A nanobody against Rhodoblastus phosphohistidine phosphatase, one change at a time

The surface covered here is a strand of the target with parts of the neighboring helices and loops. It mixes exposed acids, an arginine and a proline with greasy patches of leucine, phenylalanine and alanine. The target is phosphohistidine phosphatase from Rhodoblastus, or perhaps one domain of it, and the binder is a nanobody, a single antibody domain. Every structure and every outcome below is computed, not measured, so experiments could disagree.

Target sequence: MRLYLLRHAEAVPSGRYRDHERPLTPAGRAAATRVGGALAARGDRIDLTLCSDALRARETLDLVLAASGARPEVRLEPGLFQAERGELMAFFRALPDEVEHVLAVGHNPAFAEFAALFTGGGQRGDIDRLNRFFPPAALAAFDVKTQWSELSWSGGELLAFLS

Starting binder sequence: QVQLVESGGGSVQPGESLRLSCQASGRTFSSYVMAWYRQAPGKQRELVARIDNKGVSLYGDSAWGRFTISRDNTRNTVYLQMTSLNVEDTAVYYCNGYNSYVTYYRGYQNYWGRGTQVTVSS

Backbone model:
């Protein structure tokens, strides 16, 4: 099993747009495209996405999928917009066991907190970077040895941290 | 188009139970994911429970072990059975329905009810 955690890319600040409708900046769009390119270069397969329904998360996902060429099933989940780390764990534990490679697109602080607590091993430099800062468009890729229903904290081997 | 109408809110004493109902109108209820959220004064809206179109449920931390979400597709109704209520459960409870599985985000629809007040006080 593999779990990929992606923080949405840089979005325009609040003001002109309602928070849920804030689009990506040009820099955010470029960063999301680079993540998709990196997934393609790595040969990563994505079977299912769990994506916040906020516009900035959806636009991030669109650009990642376009650049990667992946065509997963897409689940839009309003619950990811304000989920805390425990609610994220509940979402992932409810995933069907036949789905092997899952990409989640969401928001800080919950994604940064989940990624840090879920890391059970990996290269020291990647772990240190992940623990220091989880910026917009950051991607953490985990190897998971269990079924989804058996996920636990420290249960992920960090394969890569793209920032 | 989907309209969501909550009912069953009210005032109760600590330790008592309440059952909330949400009646959905529209032709696609059985394909929708349904959820309950709540918002106490001065706090952010939080997920209480979610049940997908296959009947798989999940619960927020505040509800775990005390609340049960269920759905009846023949009546287009989702329920929240709340037990062992305490003062911290005082909030407006909102019904939510959405079509989670969409291609290219076209046809994504996310609906909210107006909410029903639950008040727990001695």
């Amino acid at each position: 099993m593999r779990l990929y955690l992606l923080r949405h890319a840089e979005a325009v600040p609040s003001g002109r747009y309602r928070d849920h409708e804030r689009p990506l900046t040009p820099a955010g769009r470029a960063a999301a495209t680079r993540v998709g390119g990196a997934l393609a270069a790595r040969g990563d397969r994505i079977d299912l996405t769990l994506c916040s329904d906020a516009l900035r998360a959806r636009e991030t996902l669109d650009l990642v999928l376009a650049a990667s060429g992946a065509r997963p099933e897409v689940r839009l989940e309003p619950g990811l917009f304000q989920a805390e780390r425990g609610e994220l764990m509940a979402f992932f534990r409810a995933l069907p066991d036949e789905v092997e490679h899952v990409l989640a697109v969401g928001h800080n602080p919950a994604f940064a907190e989940f990624a840090a607590l879920f890391t059970g091993g990996g290269q020291r430099g990647d772990i240190d970077r992940l623990n220091r800062f989880f910026p917009p468009a950051a991607l953490a890729a985990f190897d998971v040895k269990t079924q989804w229903s058996e996920l636990s904290w420290s249960g992920g081997e960090l394969l890569a941290f793209l920032s | 188009q989907v309209q969501l109408v909550e009912s069953g809110g009210g005032s109760v004493q600590p330790g008592e139970s309440l059952r909330l109902s949400c009646q959905a109108s529209g032709r696609t209820f059985s394909s929708y994911v349904m959820a309950w959220y709540r918002q106490a004064p001065g706090k952010q809206r939080e997920l209480v429970a979610r049940i997908d179109n296959k009947g798989v449920s999940l619960y927020g931390d505040s509800a775990w072990g005390r609340f049960t979400i269920s759905r009846d597709n023949t009546r287009n109704t989702v329920y929240l059975q709340m037990t062992s209520l305490n003062v911290e459960d005082t909030a407006v409870y909102y019904c939510n329905g959405y079509n989670s599985y969409v291609t290219y985000y076209r046809g994504y629809q996310n609906y909210w009810g107006r909410g029903t007040q639950v008040t727990v006080s001695s």

Residues are numbered straight along each chain as shown, not by an antibody scheme. In the starting model, the binder's third loop does most of the work. Its S100 pairs with the target's L76 and E77, Y98 sits on E77 and P78, Y101 lies against E73 and R75, and Y108 and N110 reach D53. From the second loop, R50 forms a salt bridge with E77, and L58 rests on F91. Each variant below is compared with the current lead, which at first is this starting design.

1. Does N110 need its polar side chain? The change is N110->V, and N110 hydrogen-bonds to the target's D53. The variant is expected to hurt binding, so the lead stays. V110 only grazes D53, and the likely reason is that valine's side chain cannot form a hydrogen bond.

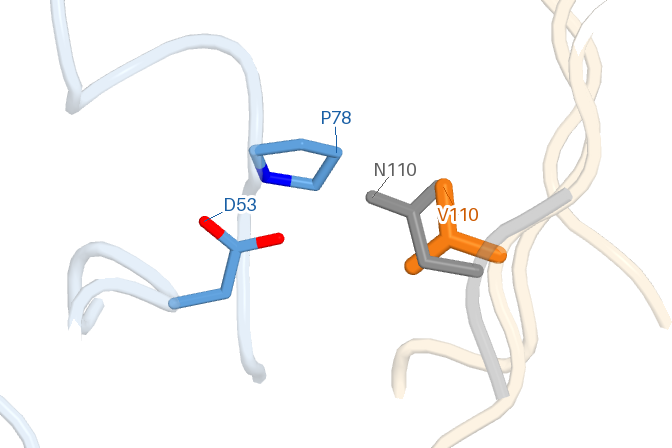
N110->V near target residues D53 and P78, with the old side chain in gray, the new one in orange and the target in blue. The close-ups each come from a single predicted structure, whose polar contacts are dashed; the text goes by what most predictions agree on, which may be fewer bonds.

2. Can two neighbors in the third loop change together? The changes are V102->M and Y105->K. V102 lies against the target's L76, while Y105 touches R58, D62 and L76 and hydrogen-bonds to D62. The pair is predicted to be neutral, and the lead is kept. M102 stays on L76 and adds a backbone-to-backbone hydrogen bond with V74, but K105 has no lasting contact. Perhaps the gain and the loss cancel.

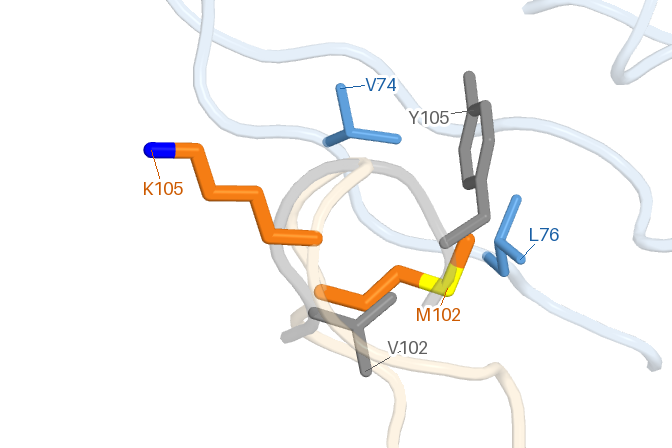
V102->M and Y105->K near target residues V74 and L76, with the old binder laid onto the new pose.

3. How much does one hydroxyl matter? Y108->F removes only that group from a tyrosine that hydrogen-bonds to the target's D53 and lies against D53 and L76. By the model, the variant is far less likely to bind, and it is dropped. It yields no trustworthy pose, so there are no new contacts to read. Losing the hydrogen bond to D53 is the probable cause.

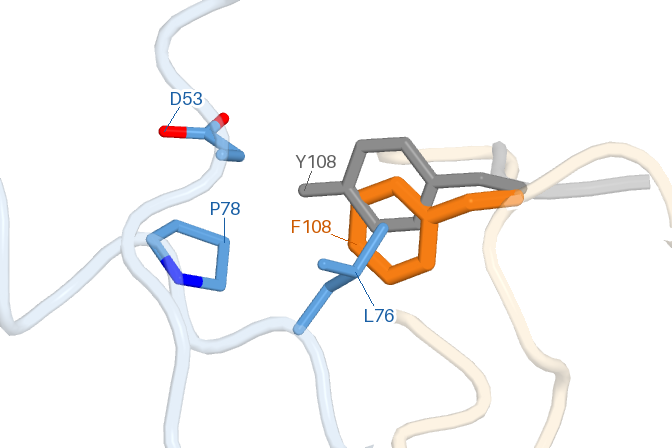
Y108->F near target residues D53, L76 and P78.

4. What if a leucine's branch moves closer to the backbone? The change is L58->I, at a second-loop position that rests on the target's F91. This is predicted to be beneficial, and the variant becomes the current lead. I58 now touches A90 and A94 as well as F91. Isoleucine's shape probably suits this greasy patch better, since the two side chains are equal in size and equally nonpolar.

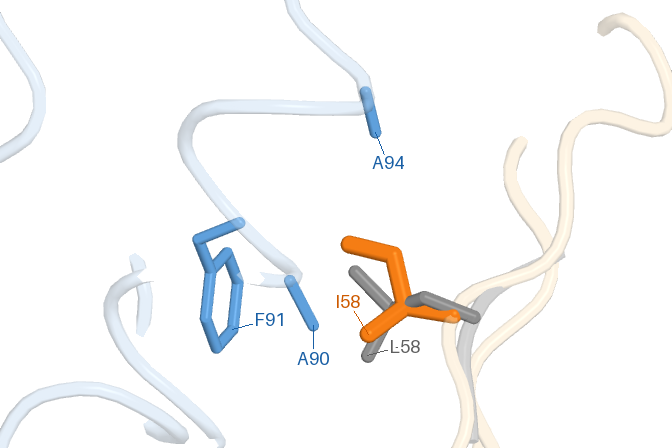
L58->I near target residues A90, F91 and A94.

5. Would a greasy residue do in place of Y98? The change is Y98->L, with I58 now in the background. Y98 hydrogen-bonds to the target's E77 and lies against E77 and P78. The variant is predicted to be strongly deleterious, and the lead does not move. The model cannot place L98 with any certainty. Leucine has neither the ring nor the hydroxyl, which may be why.

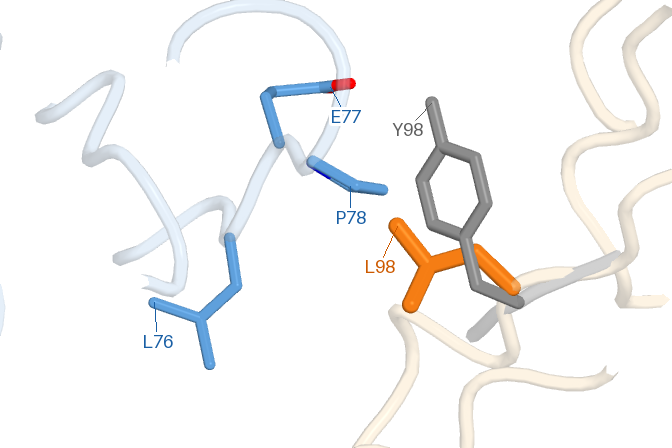
Y98->L near target residues L76, E77 and P78, with the variant laid onto the earlier design's pose.

6. What happens when one end of the third loop gains bulk and the middle loses it? The changes are N96->Y and Y105->V. N96 only brushes the target's P78. In the current lead, Y105 touches R58 and D62, and its side chain hydrogen-bonds to D62 and to the backbone of R58. Together the changes are expected to hurt badly, and neither is kept. No dependable pose emerges, and the pair alone cannot show which change is to blame.

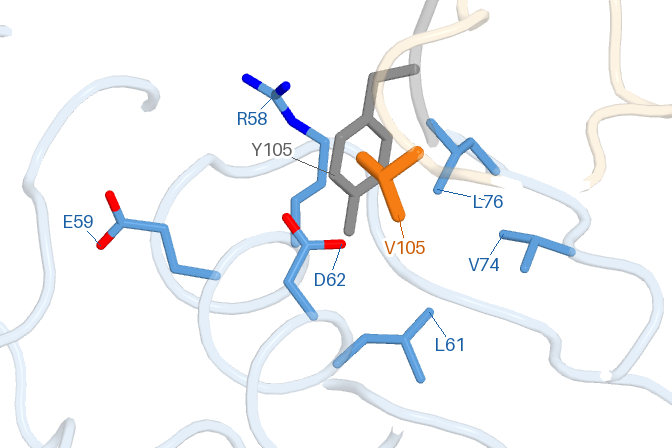
Y105->V near target residues R58, D62 and L76.

7. Does a new negative charge matter away from the contact surface? N53->D places one in the second loop, where N53 has no stable contact with the target. The variant is predicted to be neutral, so the lead remains. D53 of the binder (not the target's D53) makes no stable contact either, which fits a position that takes little part in binding.

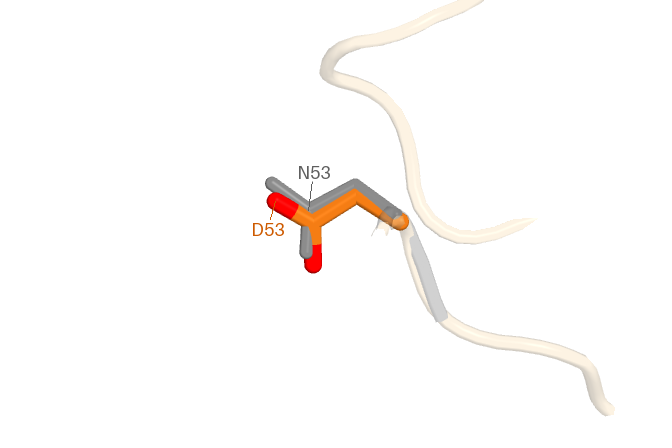
N53->D in the binder, where no target residue is close enough to be drawn.

8. Can the spot held by S100 take a large charged residue? The changes are S100->R and Y104->H. S100 pairs with the target's L76 backbone to backbone, and its side chain hydrogen-bonds to the backbone of L76; it also hydrogen-bonds to E77. Y104 comes only lightly against D62. By the model, this variant is much less likely to bind, and the lead holds. Its pose is unreliable. Arginine's size may be the problem where a small serine fitted, but H104 came along and cannot be ruled out.

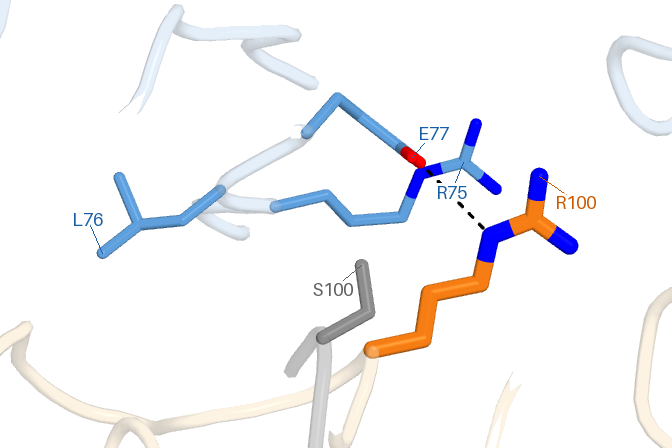
S100->R near target residues R75, L76 and E77.

9. Are both of these tyrosines needed? The changes are Y101->S and Y104->L. Y101 lies against the target's E73 and R75, and Y104 lightly meets D62. The outcome is predicted to be about level, and the lead is unchanged. S101 hydrogen-bonds to E73, while L104 makes slight contact with D62, V74 and L76. The new hydrogen bond may make up for the lost ring.

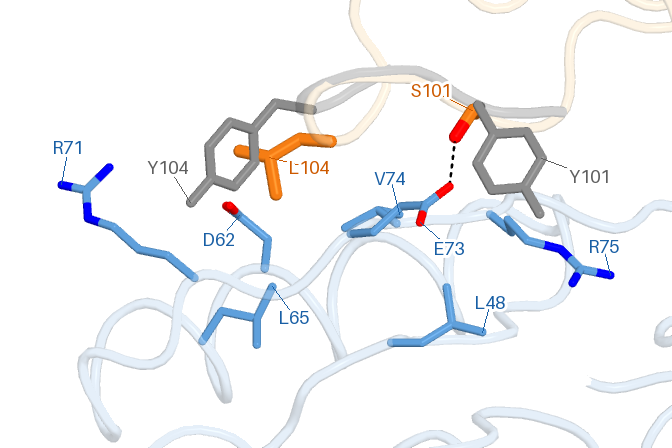
Y101->S and Y104->L near target residues D62, L65, E73, V74 and R75.

10. Could an acid replace the tyrosine at 108? The change is Y108->D, where the tyrosine hydrogen-bonds to the target's D53 and covers part of L76. The variant is predicted to be highly deleterious and is set aside. There is no believable pose to inspect. Two negative charges near each other, D108 and the target's D53, would probably repel.

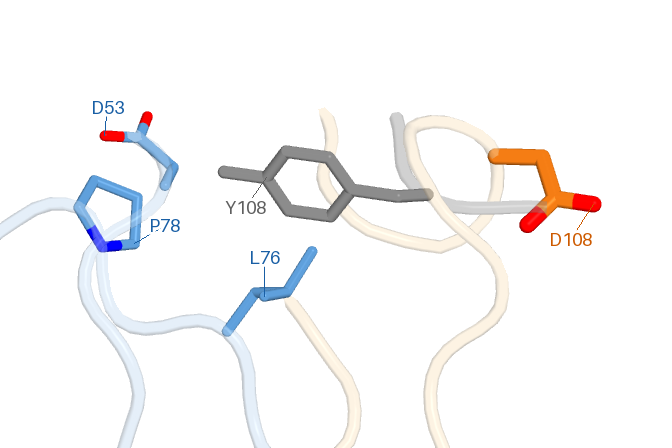
Y108->D near target residues D53, L76 and P78.

11. And a purely greasy side chain at the same place? Y108->I gives up the hydrogen bond to the target's D53 but could still meet L76. It is expected to hurt severely, and the lead stands. Again the model finds no secure placement. Isoleucine, like phenylalanine, cannot hydrogen-bond to D53 through its side chain, which is the likeliest explanation.

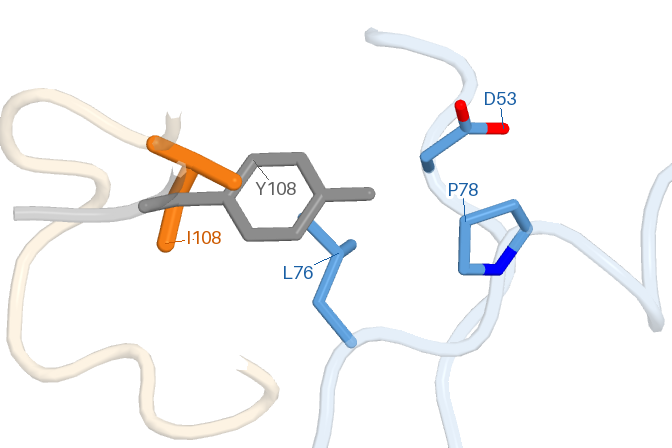
Y108->I near target residues D53, L76 and P78.

12. What if a loop tyrosine is cut back to nothing? The changes are S57->T and Y105->G. S57 has no stable contact with the target, while Y105 touches R58 and D62 and hydrogen-bonds to both. The pair is expected to help, and both changes enter the current lead. Neither T57 nor G105 holds on to the target, though V102 gains a backbone-to-backbone hydrogen bond with V74. That bond also appeared with M102 and K105, which came out level, so the contacts don't fully explain the gain. Nor can it be credited to either change alone.

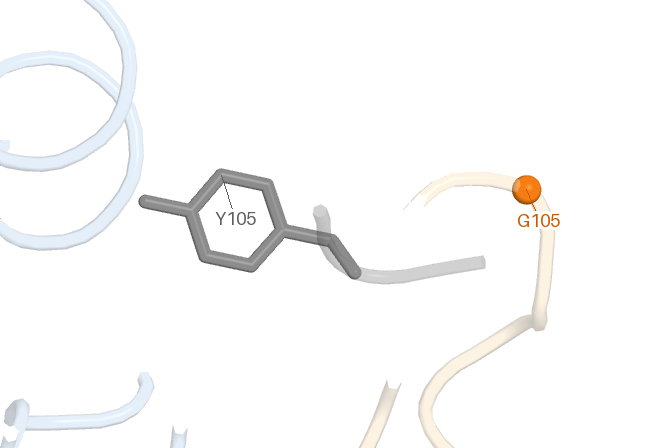
Y105->G with the old binder laid onto the new pose, where no target residue is close enough to be drawn.

13. Does R50 earn its place beside another arginine? The change is R50->N. R50 forms a salt bridge with the target's E77 and lies against F91, but it also sits near the positive charge of R75. By the model, the variant is far less likely to bind, and R50 stays. N50 has no well-defined pose. Asparagine carries no charge, so the lost salt bridge is the likely reason.

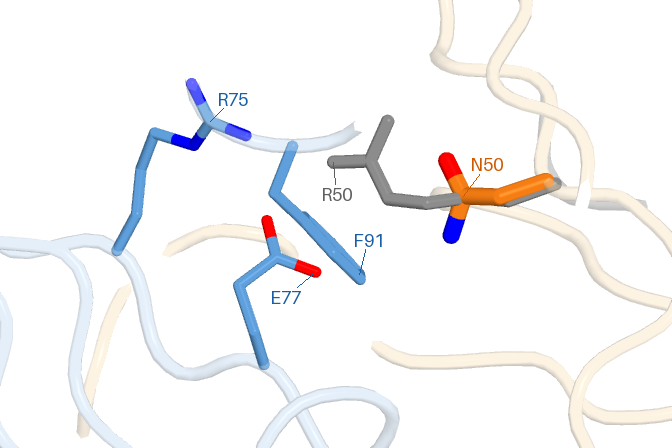
R50->N near target residues R75, E77 and F91, with the variant laid onto the earlier design's pose.

14. Can a residue at the edge be swapped freely? The change is N96->V, and N96 only skims the target's P78. This is predicted to be very harmful, and the lead is retained. V96 has no stable contact, while the binder's Y37 now also touches G79. Those small shifts do not explain so large a drop.

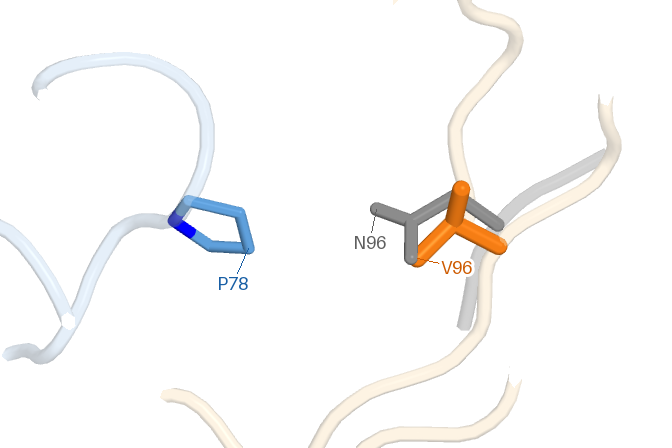
N96->V near target residue P78.

15. What if two tyrosines become small and polar? The changes are Y98->D and Y101->N. Y98 hydrogen-bonds to the target's E77 and rests on P78, while Y101 lies against E73 and R75. The pair is predicted to be severely deleterious, and neither change is adopted. The pose is too uncertain to read. An acid at 98 would probably be repelled by E77, though N101 may share the blame.

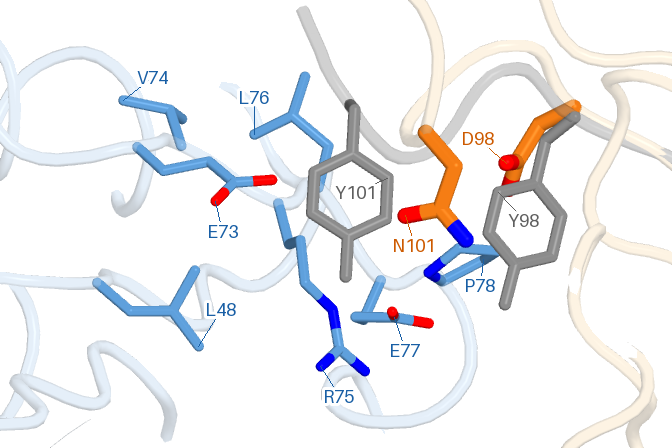
Y98->D and Y101->N near target residues E73, R75, E77 and P78, with the variant laid onto the earlier design's pose.

16. Would a longer polar residue at 100 work alongside an acid at 108? The changes are S100->N and Y108->E. S100 hydrogen-bonds to the target's L76 and E77, and Y108 to D53. Binding is expected to suffer greatly, so the lead is not replaced. No solid pose results. E108 would bring a negative charge toward D53, a plausible cause, but the effect of N100 cannot be separated out.

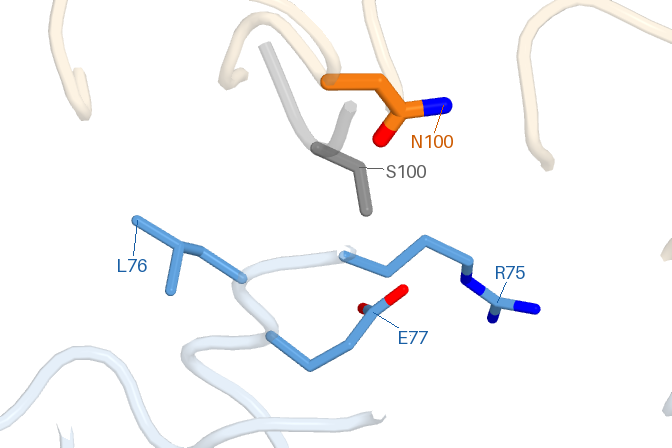
S100->N near target residues R75, L76 and E77, with the variant laid onto the earlier design's pose.

The best design is therefore the lead that carries L58->I, S57->T and Y105->G. It is predicted to be a far better binder than the starting design, and its modelled interface is confident.

Final binder sequence: QVQLVESGGGSVQPGESLRLSCQASGRTFSSYVMAWYRQAPGKQRELVARIDNKGVTIYGDSAWGRFTISRDNTRNTVYLQMTSLNVEDTAVYYCNGYNSYVTYGRGYQNYWGRGTQVTVSS

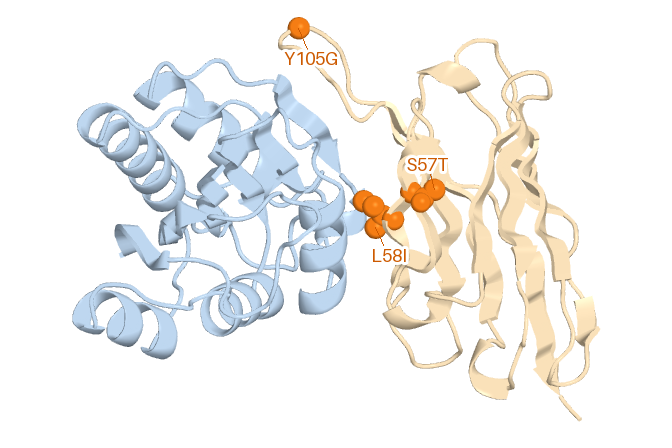
The whole final complex, with the target in pale blue, the binder in pale orange and the side chains that differ from the start as orange spheres.

What does this target want from a binder? The predictions favor tyrosine at 108, facing the target's D53 and L76. Phenylalanine, isoleucine and aspartate each fail there alone, so a ring without its hydroxyl is not enough. Tyrosine is also favored at 98, against E77 and P78, where leucine alone fails. Near D53 and E77, added acids look like a poor choice.

Position 50 favors arginine, whose positive charge answers E77. Position 110 favors a side chain that can hydrogen-bond to D53. At 58, a branched greasy residue such as isoleucine suits A90, F91 and A94. Serine at 100 looks worth keeping, but both of its replacements came with other changes, so the case is weaker. N96 is best left alone, even though its contacts don't show why.

Other positions look more forgiving. Serine at 101 and leucine at 104 are tolerated together, and aspartate at 53 makes no clear difference. Position 105 does not seem to need its grip on D62, since lysine and glycine were each accepted there, though always alongside another change. For this surface, the predictions favor protecting the tyrosines at 98 and 108 and the charge at 50, and looking for gains in the greasy patch around F91.